Interviewer: A phenylalanine sits among glutamates on one helix of our target, a response regulatory domain-containing protein. What does a nanobody need to fit there?

The target sequence is MYKQIYLVDDENLVNTINTIHFRQLGLEDKVRSFTNPELALDDLRFREDTSQRTLILLDVNMPEMTGFEFLEFMELEEFGTNNEVLLVTSSDSQEDMETARQFAQYVKGFITKPLRIDHLEAYLQQASIPSRLVG

The starting nanobody is QVQLQESGGGLVQPGGSLRLSCAASGSISSFKIVGWYRQPPGKQREWVATIFANGRIFYADSVKGRFAISRDNAKNTVYLQMNDLKPEDTAVYYCNAKASKDTSWGQGTQVTVSS

The predicted pose of the binder on its target:
């Protein structure tokens, strides 16, 4: 279903663990990981096929650029809604969930850390259901 | 809808400086986010710098330390000060802005860095 998977988290260990999760699900060949969100944005900007359905696992609390600032860049540059974001955060804050709703064209899920493989698998199963995925 | 006009481009020698302006027209409150982008000859448009309404600023690695973005809220104008210009900075420079729900792009201003 997803043709590309971006892992964007300033902690390399988190990206490594999540890559292992995707490997266990048979999806490692689709994964690109970034500790620098600016480089992730550049990669998204200049990929050969910007129309492919793309999953972005996006950390909220990153020191140089927050996940919400990342989403603001996506809005400003009018990224296609084929770019679907799963926010992953250490906070269960209602404020962050309310902020995430402002980006509903991209944000399709919100998961509290640590991301477990069964939570990821459940998301992927739900994301494959057409009535949940607009467009 | 916000209308944007870039100005300040021109021909400059390597090592020189230019200041670009991005002025908004019409009835305009403060911009939420303003970005500068550039399109080098024969290449795709690339990001240069961005300033948020809260004052946070981001730069592409290729321009860090040489370019400075700033805003004048009273004039609804954003500036890009470009110092130590290099031939690879040659491009058409565009600004874009998001005010609430509206996103707009300017028509661009040419910057040419040539000896």

Designer: That is the target's F73, with L76 about a turn away and E69, E72, E75, E77 and E78 nearby. Numbering runs sequentially along each chain. Every structure and outcome here is computed, and none of these binders has been made or measured.

Interviewer: Take the nanobody mutations A97L+T103S, in CDR3.

Designer: A97 grazes the target's L76, and T103 rests against its E78. The variant ranks far worse than the start. It has no reliable docked position, and neither mutation can be singled out.

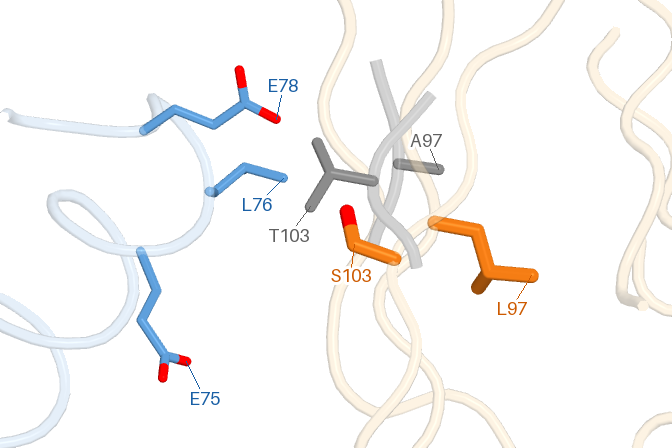
T103S and A97L near the target's E75, L76 and E78, with old side chains gray, new ones orange and target residues blue. Each close-up shows one of several predicted models, with close polar atoms joined by dashes; the description keeps to bonds found in a majority of the models.

Interviewer: What about R56S+K98R?

Designer: In CDR2, R56 forms a salt bridge with the target's E69 and a hydrogen bond to its E64 backbone; CDR3's K98 lies against E75. Predicted affinity falls sharply. The placement becomes uncertain, perhaps because serine cannot replace R56's charge and reach, though K98R may contribute.

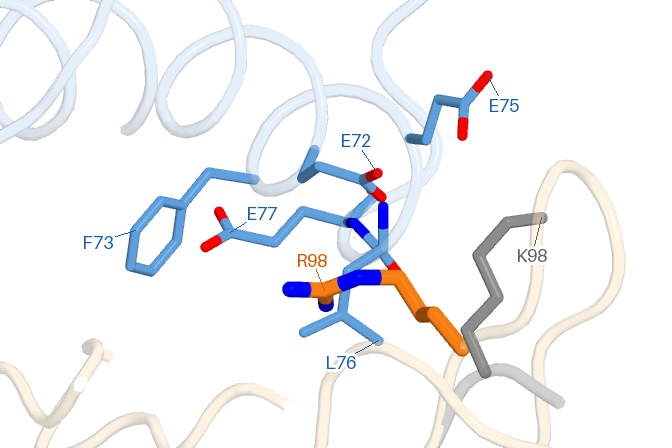
K98R laid onto the earlier pose, near the target's E72, E75 and L76.

Interviewer: And T50K+N96V?

Designer: T50, in CDR2, touches the target's F73, and N96, in CDR3, its L76. This scores far below the start. K50 gains a salt bridge to E77, but V96 hardly reaches L76. Burying a charge beside hydrophobic residues may cost more than the bridge returns.

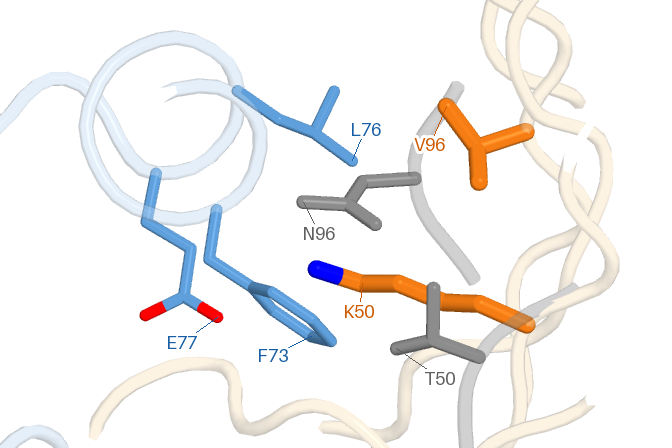
T50K and N96V with the target's F73, L76 and E77.

Interviewer: What does G35E do?

Designer: G35, in CDR1, just brushes the target's L76. The mutation is predicted to diminish binding greatly. No dependable complex emerges; glutamate probably crowds the spot and repels the target's acids.

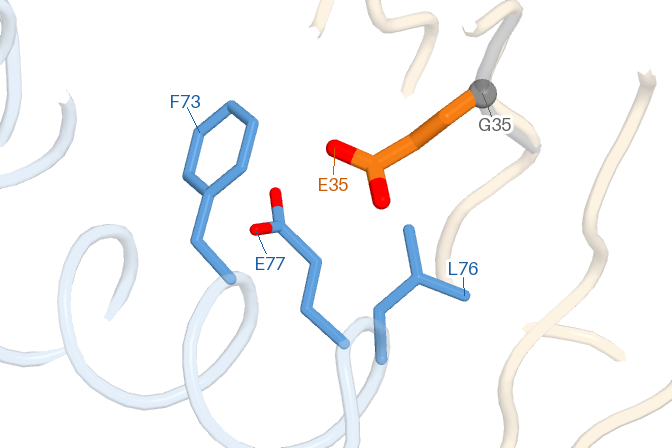
G35E laid onto the earlier pose, near the target's F73, L76 and E77.

Interviewer: And I33V, in the same loop?

Designer: I33 leans on the target's E72 and L76. The variant ranks better and becomes the best design so far. V33 keeps L76, while the binder's N96 gains a hydrogen bond to the L76 backbone and K98 bridges to E72 and E75. Less bulk may let CDR3 settle closer.

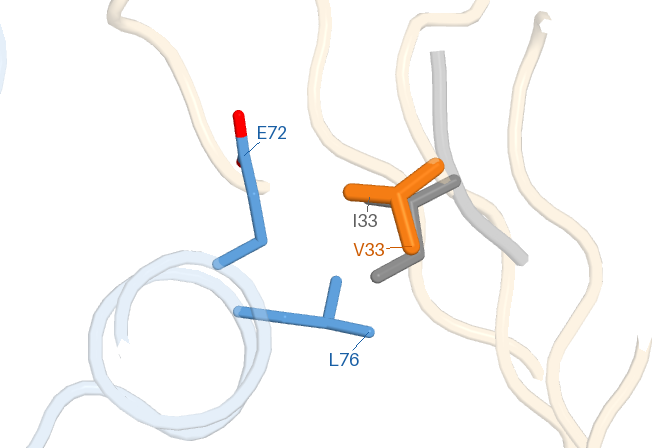
I33V with the target's E72 and L76.

Interviewer: With V33 carried forward, what of F52M+F58L?

Designer: Both CDR2 rings touch the target's E69 and F73, with F52 also on E72 and F58 on M65. Predicted affinity drops steeply. The nanobody docks differently, both new side chains shifting toward L76, which suggests that at least one ring helps set its orientation.

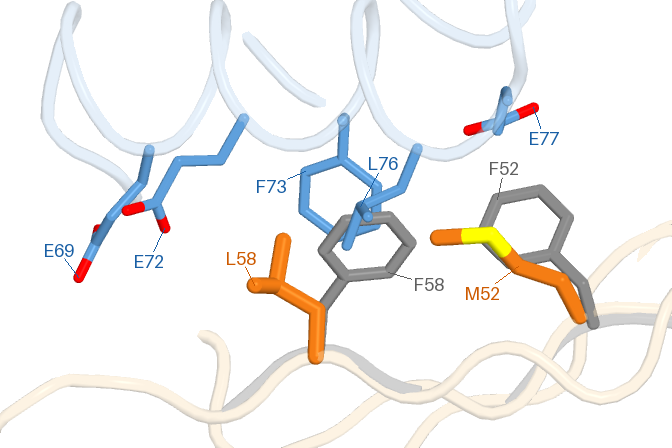
F58L and F52M, with the old binder laid onto the new pose, near the target's E69, F73 and L76.

Interviewer: How does A97I+T103Y fare?

Designer: A97 skims the target's L76, and T103 now meets L76 and E78. It ranks far worse than the best design so far. I97 makes no lasting contact. Y103 hydrogen-bonds to E72, but the binder's Y37 loses its bond to E77, and N96 its bond to L76. The added bulk may displace the interface.

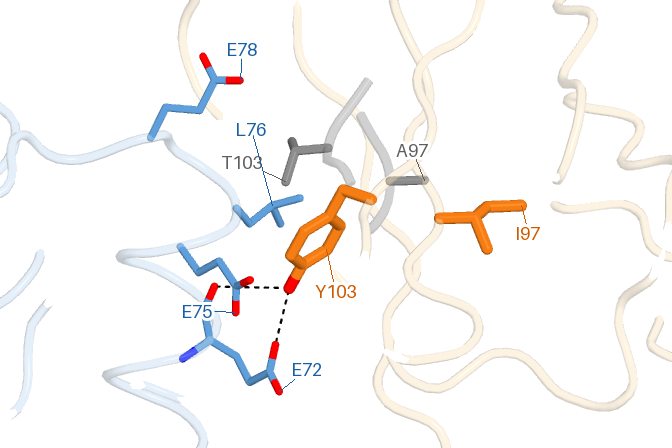
T103Y and A97I with the target's E72, L76 and E78.

Interviewer: And Y59W?

Designer: Y59, in CDR2, only grazes the target's E38. Predicted affinity is essentially unchanged, and Y59 stays. Tryptophan is equally remote, so this position probably matters little to the interface.

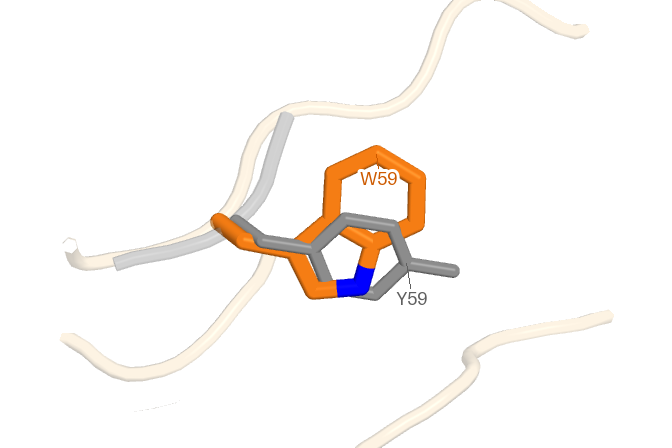
Y59W, with no target residue close enough to draw.

Interviewer: What about F58L alone?

Designer: F58 covers the target's M65, E69 and F73. The variant scores below the best design so far. Leucine reaches the same residues, but contacts elsewhere vanish, including the K98 bridge to E72. A flat ring may brace the interface better.

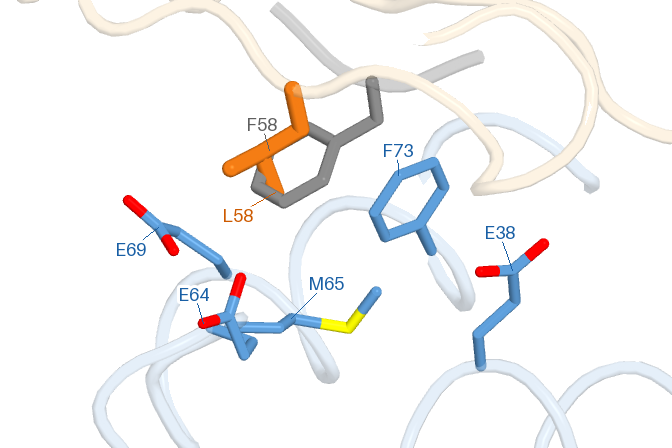
F58L with the target's M65, E69 and F73.

Interviewer: And F58Y?

Designer: That adds a hydroxyl to the ring lying on M65, E69 and F73. It is predicted to diminish binding substantially. Y58 gains hydrogen bonds to the target's E69 and E64 backbone, while K98 loses E72. The contacts don't explain so large a drop.

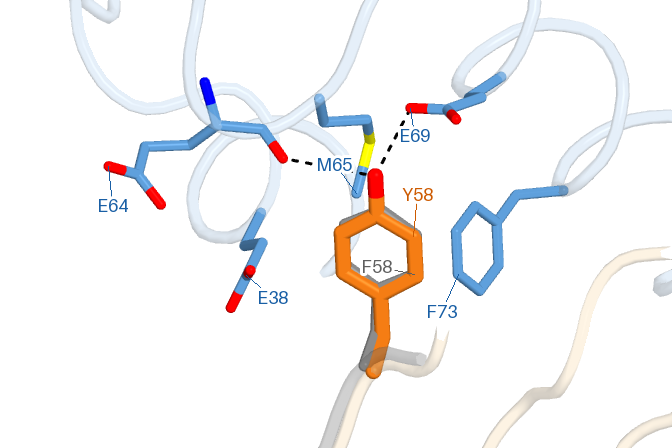
F58Y with the target's E64, M65, E69 and F73.

Interviewer: What about F58E?

Designer: An acid replaces the ring on that same patch, and the variant ranks far worse. Its docking is unresolved. Glutamate plausibly sacrifices hydrophobic contact while repelling the target's E69.

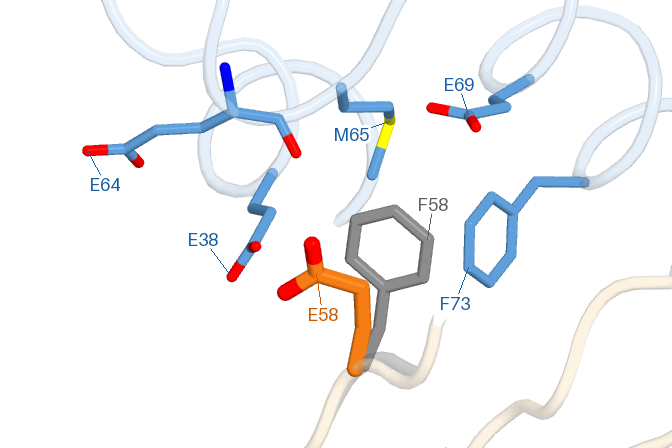
F58E laid onto the earlier pose, near the target's M65, E69 and F73.

Interviewer: And the opposite charge, F58K?

Designer: With lysine in place of the ring over M65, E69 and F73, predicted affinity falls a long way. K58 reaches the target's E38 and E64 backbone instead, abandoning the patch. A salt bridge apparently cannot replace that nonpolar cover.

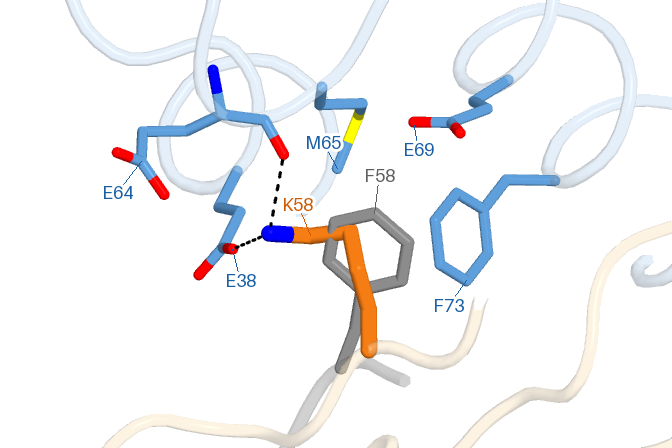
F58K with the target's E38, E64, M65 and F73.

Interviewer: Back in CDR1, what does V33F do?

Designer: V33 sits against the target's L76. This one scores far below the best design so far. No convincing pose forms. Since valine also outranks isoleucine, space here seems tight.

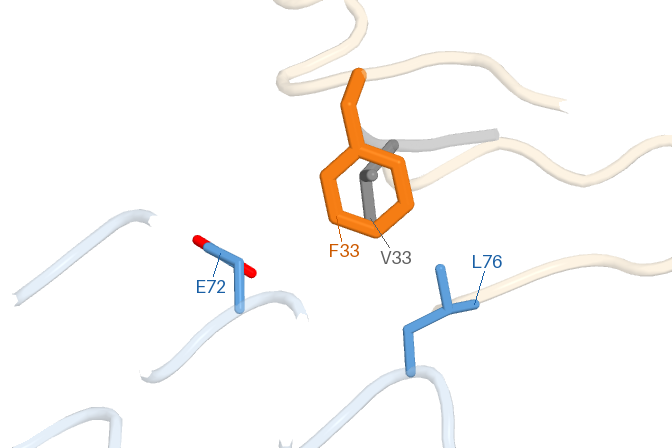
V33F with the target's E72 and L76.

Interviewer: And K98D+T103N?

Designer: K98 bridges to the target's E72 and E75 and touches L76; T103 meets L76 and E78. The pair ranks worse. D98 scarcely contacts L76, and N103 has no consistent partner. Charge repulsion and lost packing could both contribute.

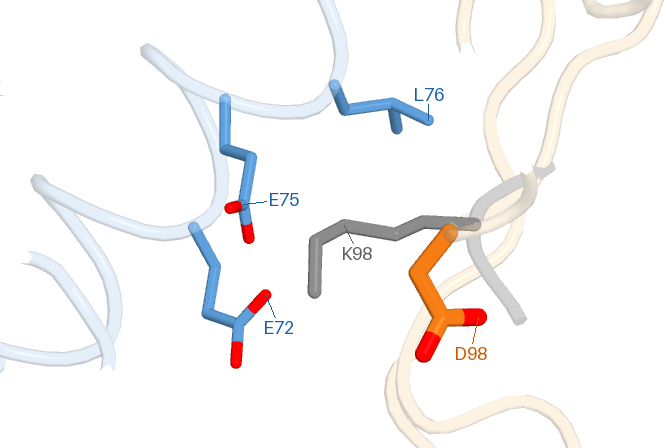
K98D with the target's E72, E75 and L76.

Interviewer: What of F52V+K98L?

Designer: F52 lies on the target's E69, E72 and F73, and K98 holds those bridges to E72 and E75. Together the mutations are predicted to boost binding, giving a new best design so far. V52 keeps E69 and F73, L98 nestles against E75 and L76, and the binder's A53 backbone gains a hydrogen bond to E72. A closer fit may outweigh the lost bridges, though neither mutation can be credited alone.

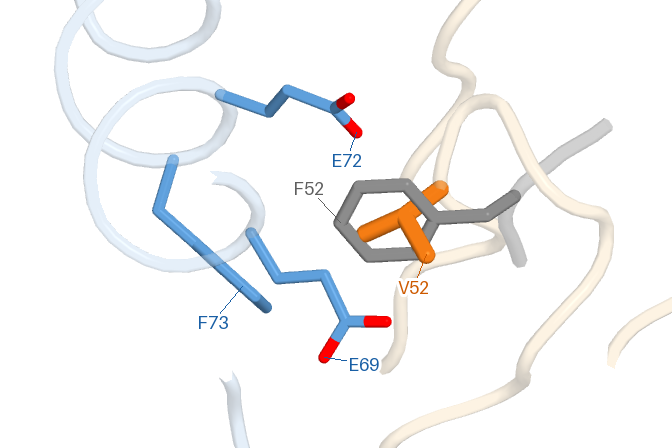
F52V with the target's E69, E72 and F73.

Interviewer: Building on that, K32R?

Designer: K32, in CDR1, now pairs with the target's E75. Predicted affinity rises, so R32 is kept. The salt bridge is the same, leaving the gain unexplained by contacts, although arginine's broad charged group may grip a carboxylate better.

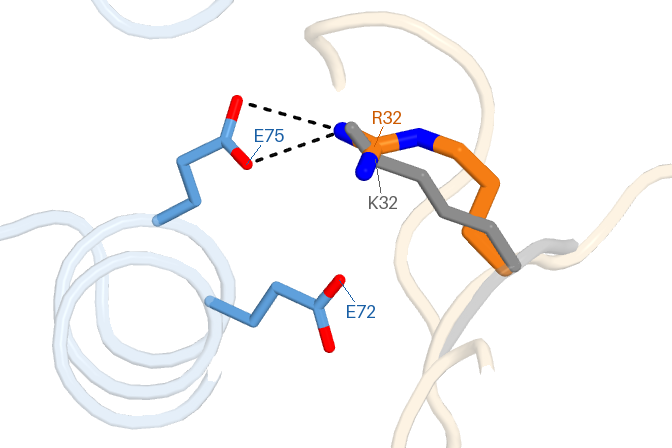
K32R with the target's E72 and E75.

Interviewer: And L98D?

Designer: L98 rests on the target's E75 and L76. The variant ranks far worse than the best design so far, and has no trustworthy placement. Aspartate probably repels E75 and lacks the nonpolar length that leucine and lysine share.

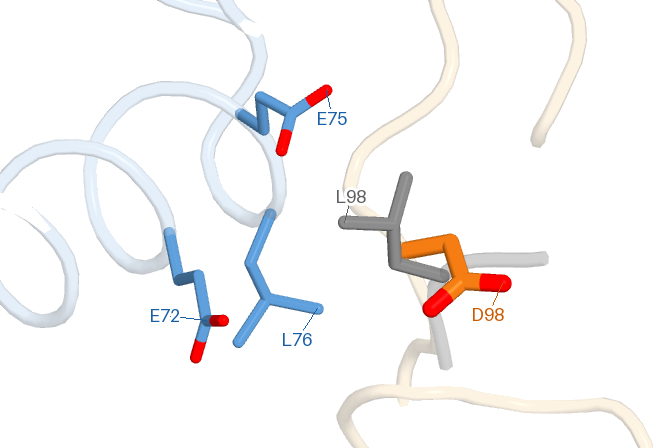
L98D laid onto the earlier pose, near the target's E72, E75 and L76.

Interviewer: What about F58N+T103V?

Designer: F58 still covers the target's M65, E69 and F73, while T103 touches L76 and E78 and hydrogen-bonds to the backbone of E75 and L76. Predicted affinity falls heavily. The model cannot settle on a complex. Losing the ring fits the earlier variants, but losing threonine's hydroxyl may also matter.

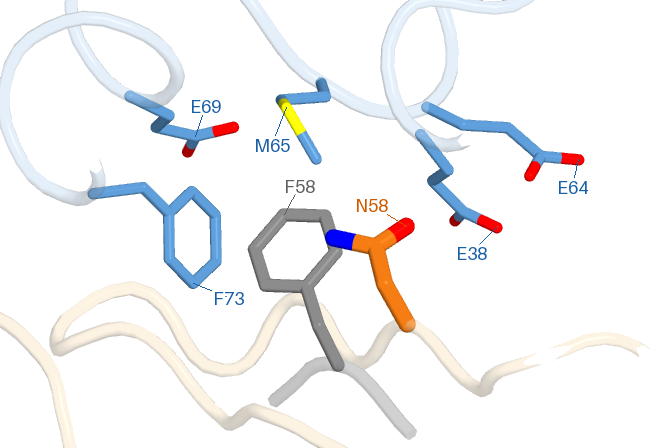
F58N with the target's M65, E69 and F73.

Interviewer: Which design comes out on top?

Designer: The one carrying K32R+I33V+F52V+K98L. It ranks far better than the start, with a confidently predicted interface.

Its sequence is QVQLQESGGGLVQPGGSLRLSCAASGSISSFRVVGWYRQPPGKQREWVATIVANGRIFYADSVKGRFAISRDNAKNTVYLQMNDLKPEDTAVYYCNALASKDTSWGQGTQVTVSS

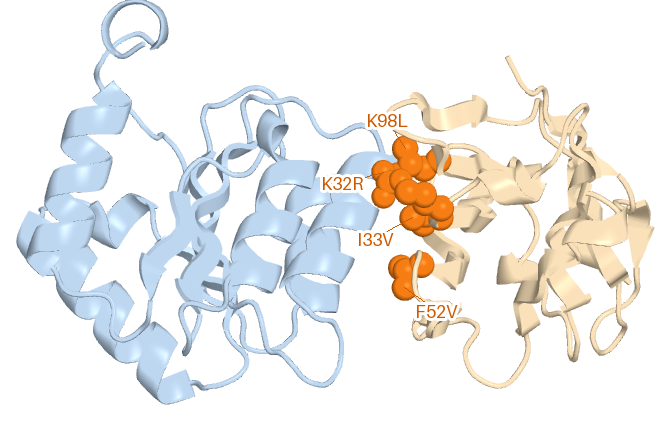
The final complex, with the target pale blue, the binder pale orange and side chains that differ from the start as orange spheres.

Interviewer: So what does this target want from a binder?

Designer: The predictions favor close, largely nonpolar cover for its M65, F73 and L76. On the binder, that means phenylalanine at 58, which outranks every replacement tried, and a small valine at 33. Valine at 52 and leucine at 98 are favored as a pair, with W47 and T50 also meeting F73.

Around that core, the top design answers the target's acids with R32 at E75, R56 at E69 and Y37's hydrogen bond to E77. It retains T103 beside L76 and E78, though that position is never changed alone.

The predictions disfavor acids at binder positions 35, 58 and 98, bulk at 33, and polar groups at 58. Even on this acidic surface, an extra salt bridge or hydrogen bond does not guarantee better predicted binding, especially when it costs the fit around F73 and L76.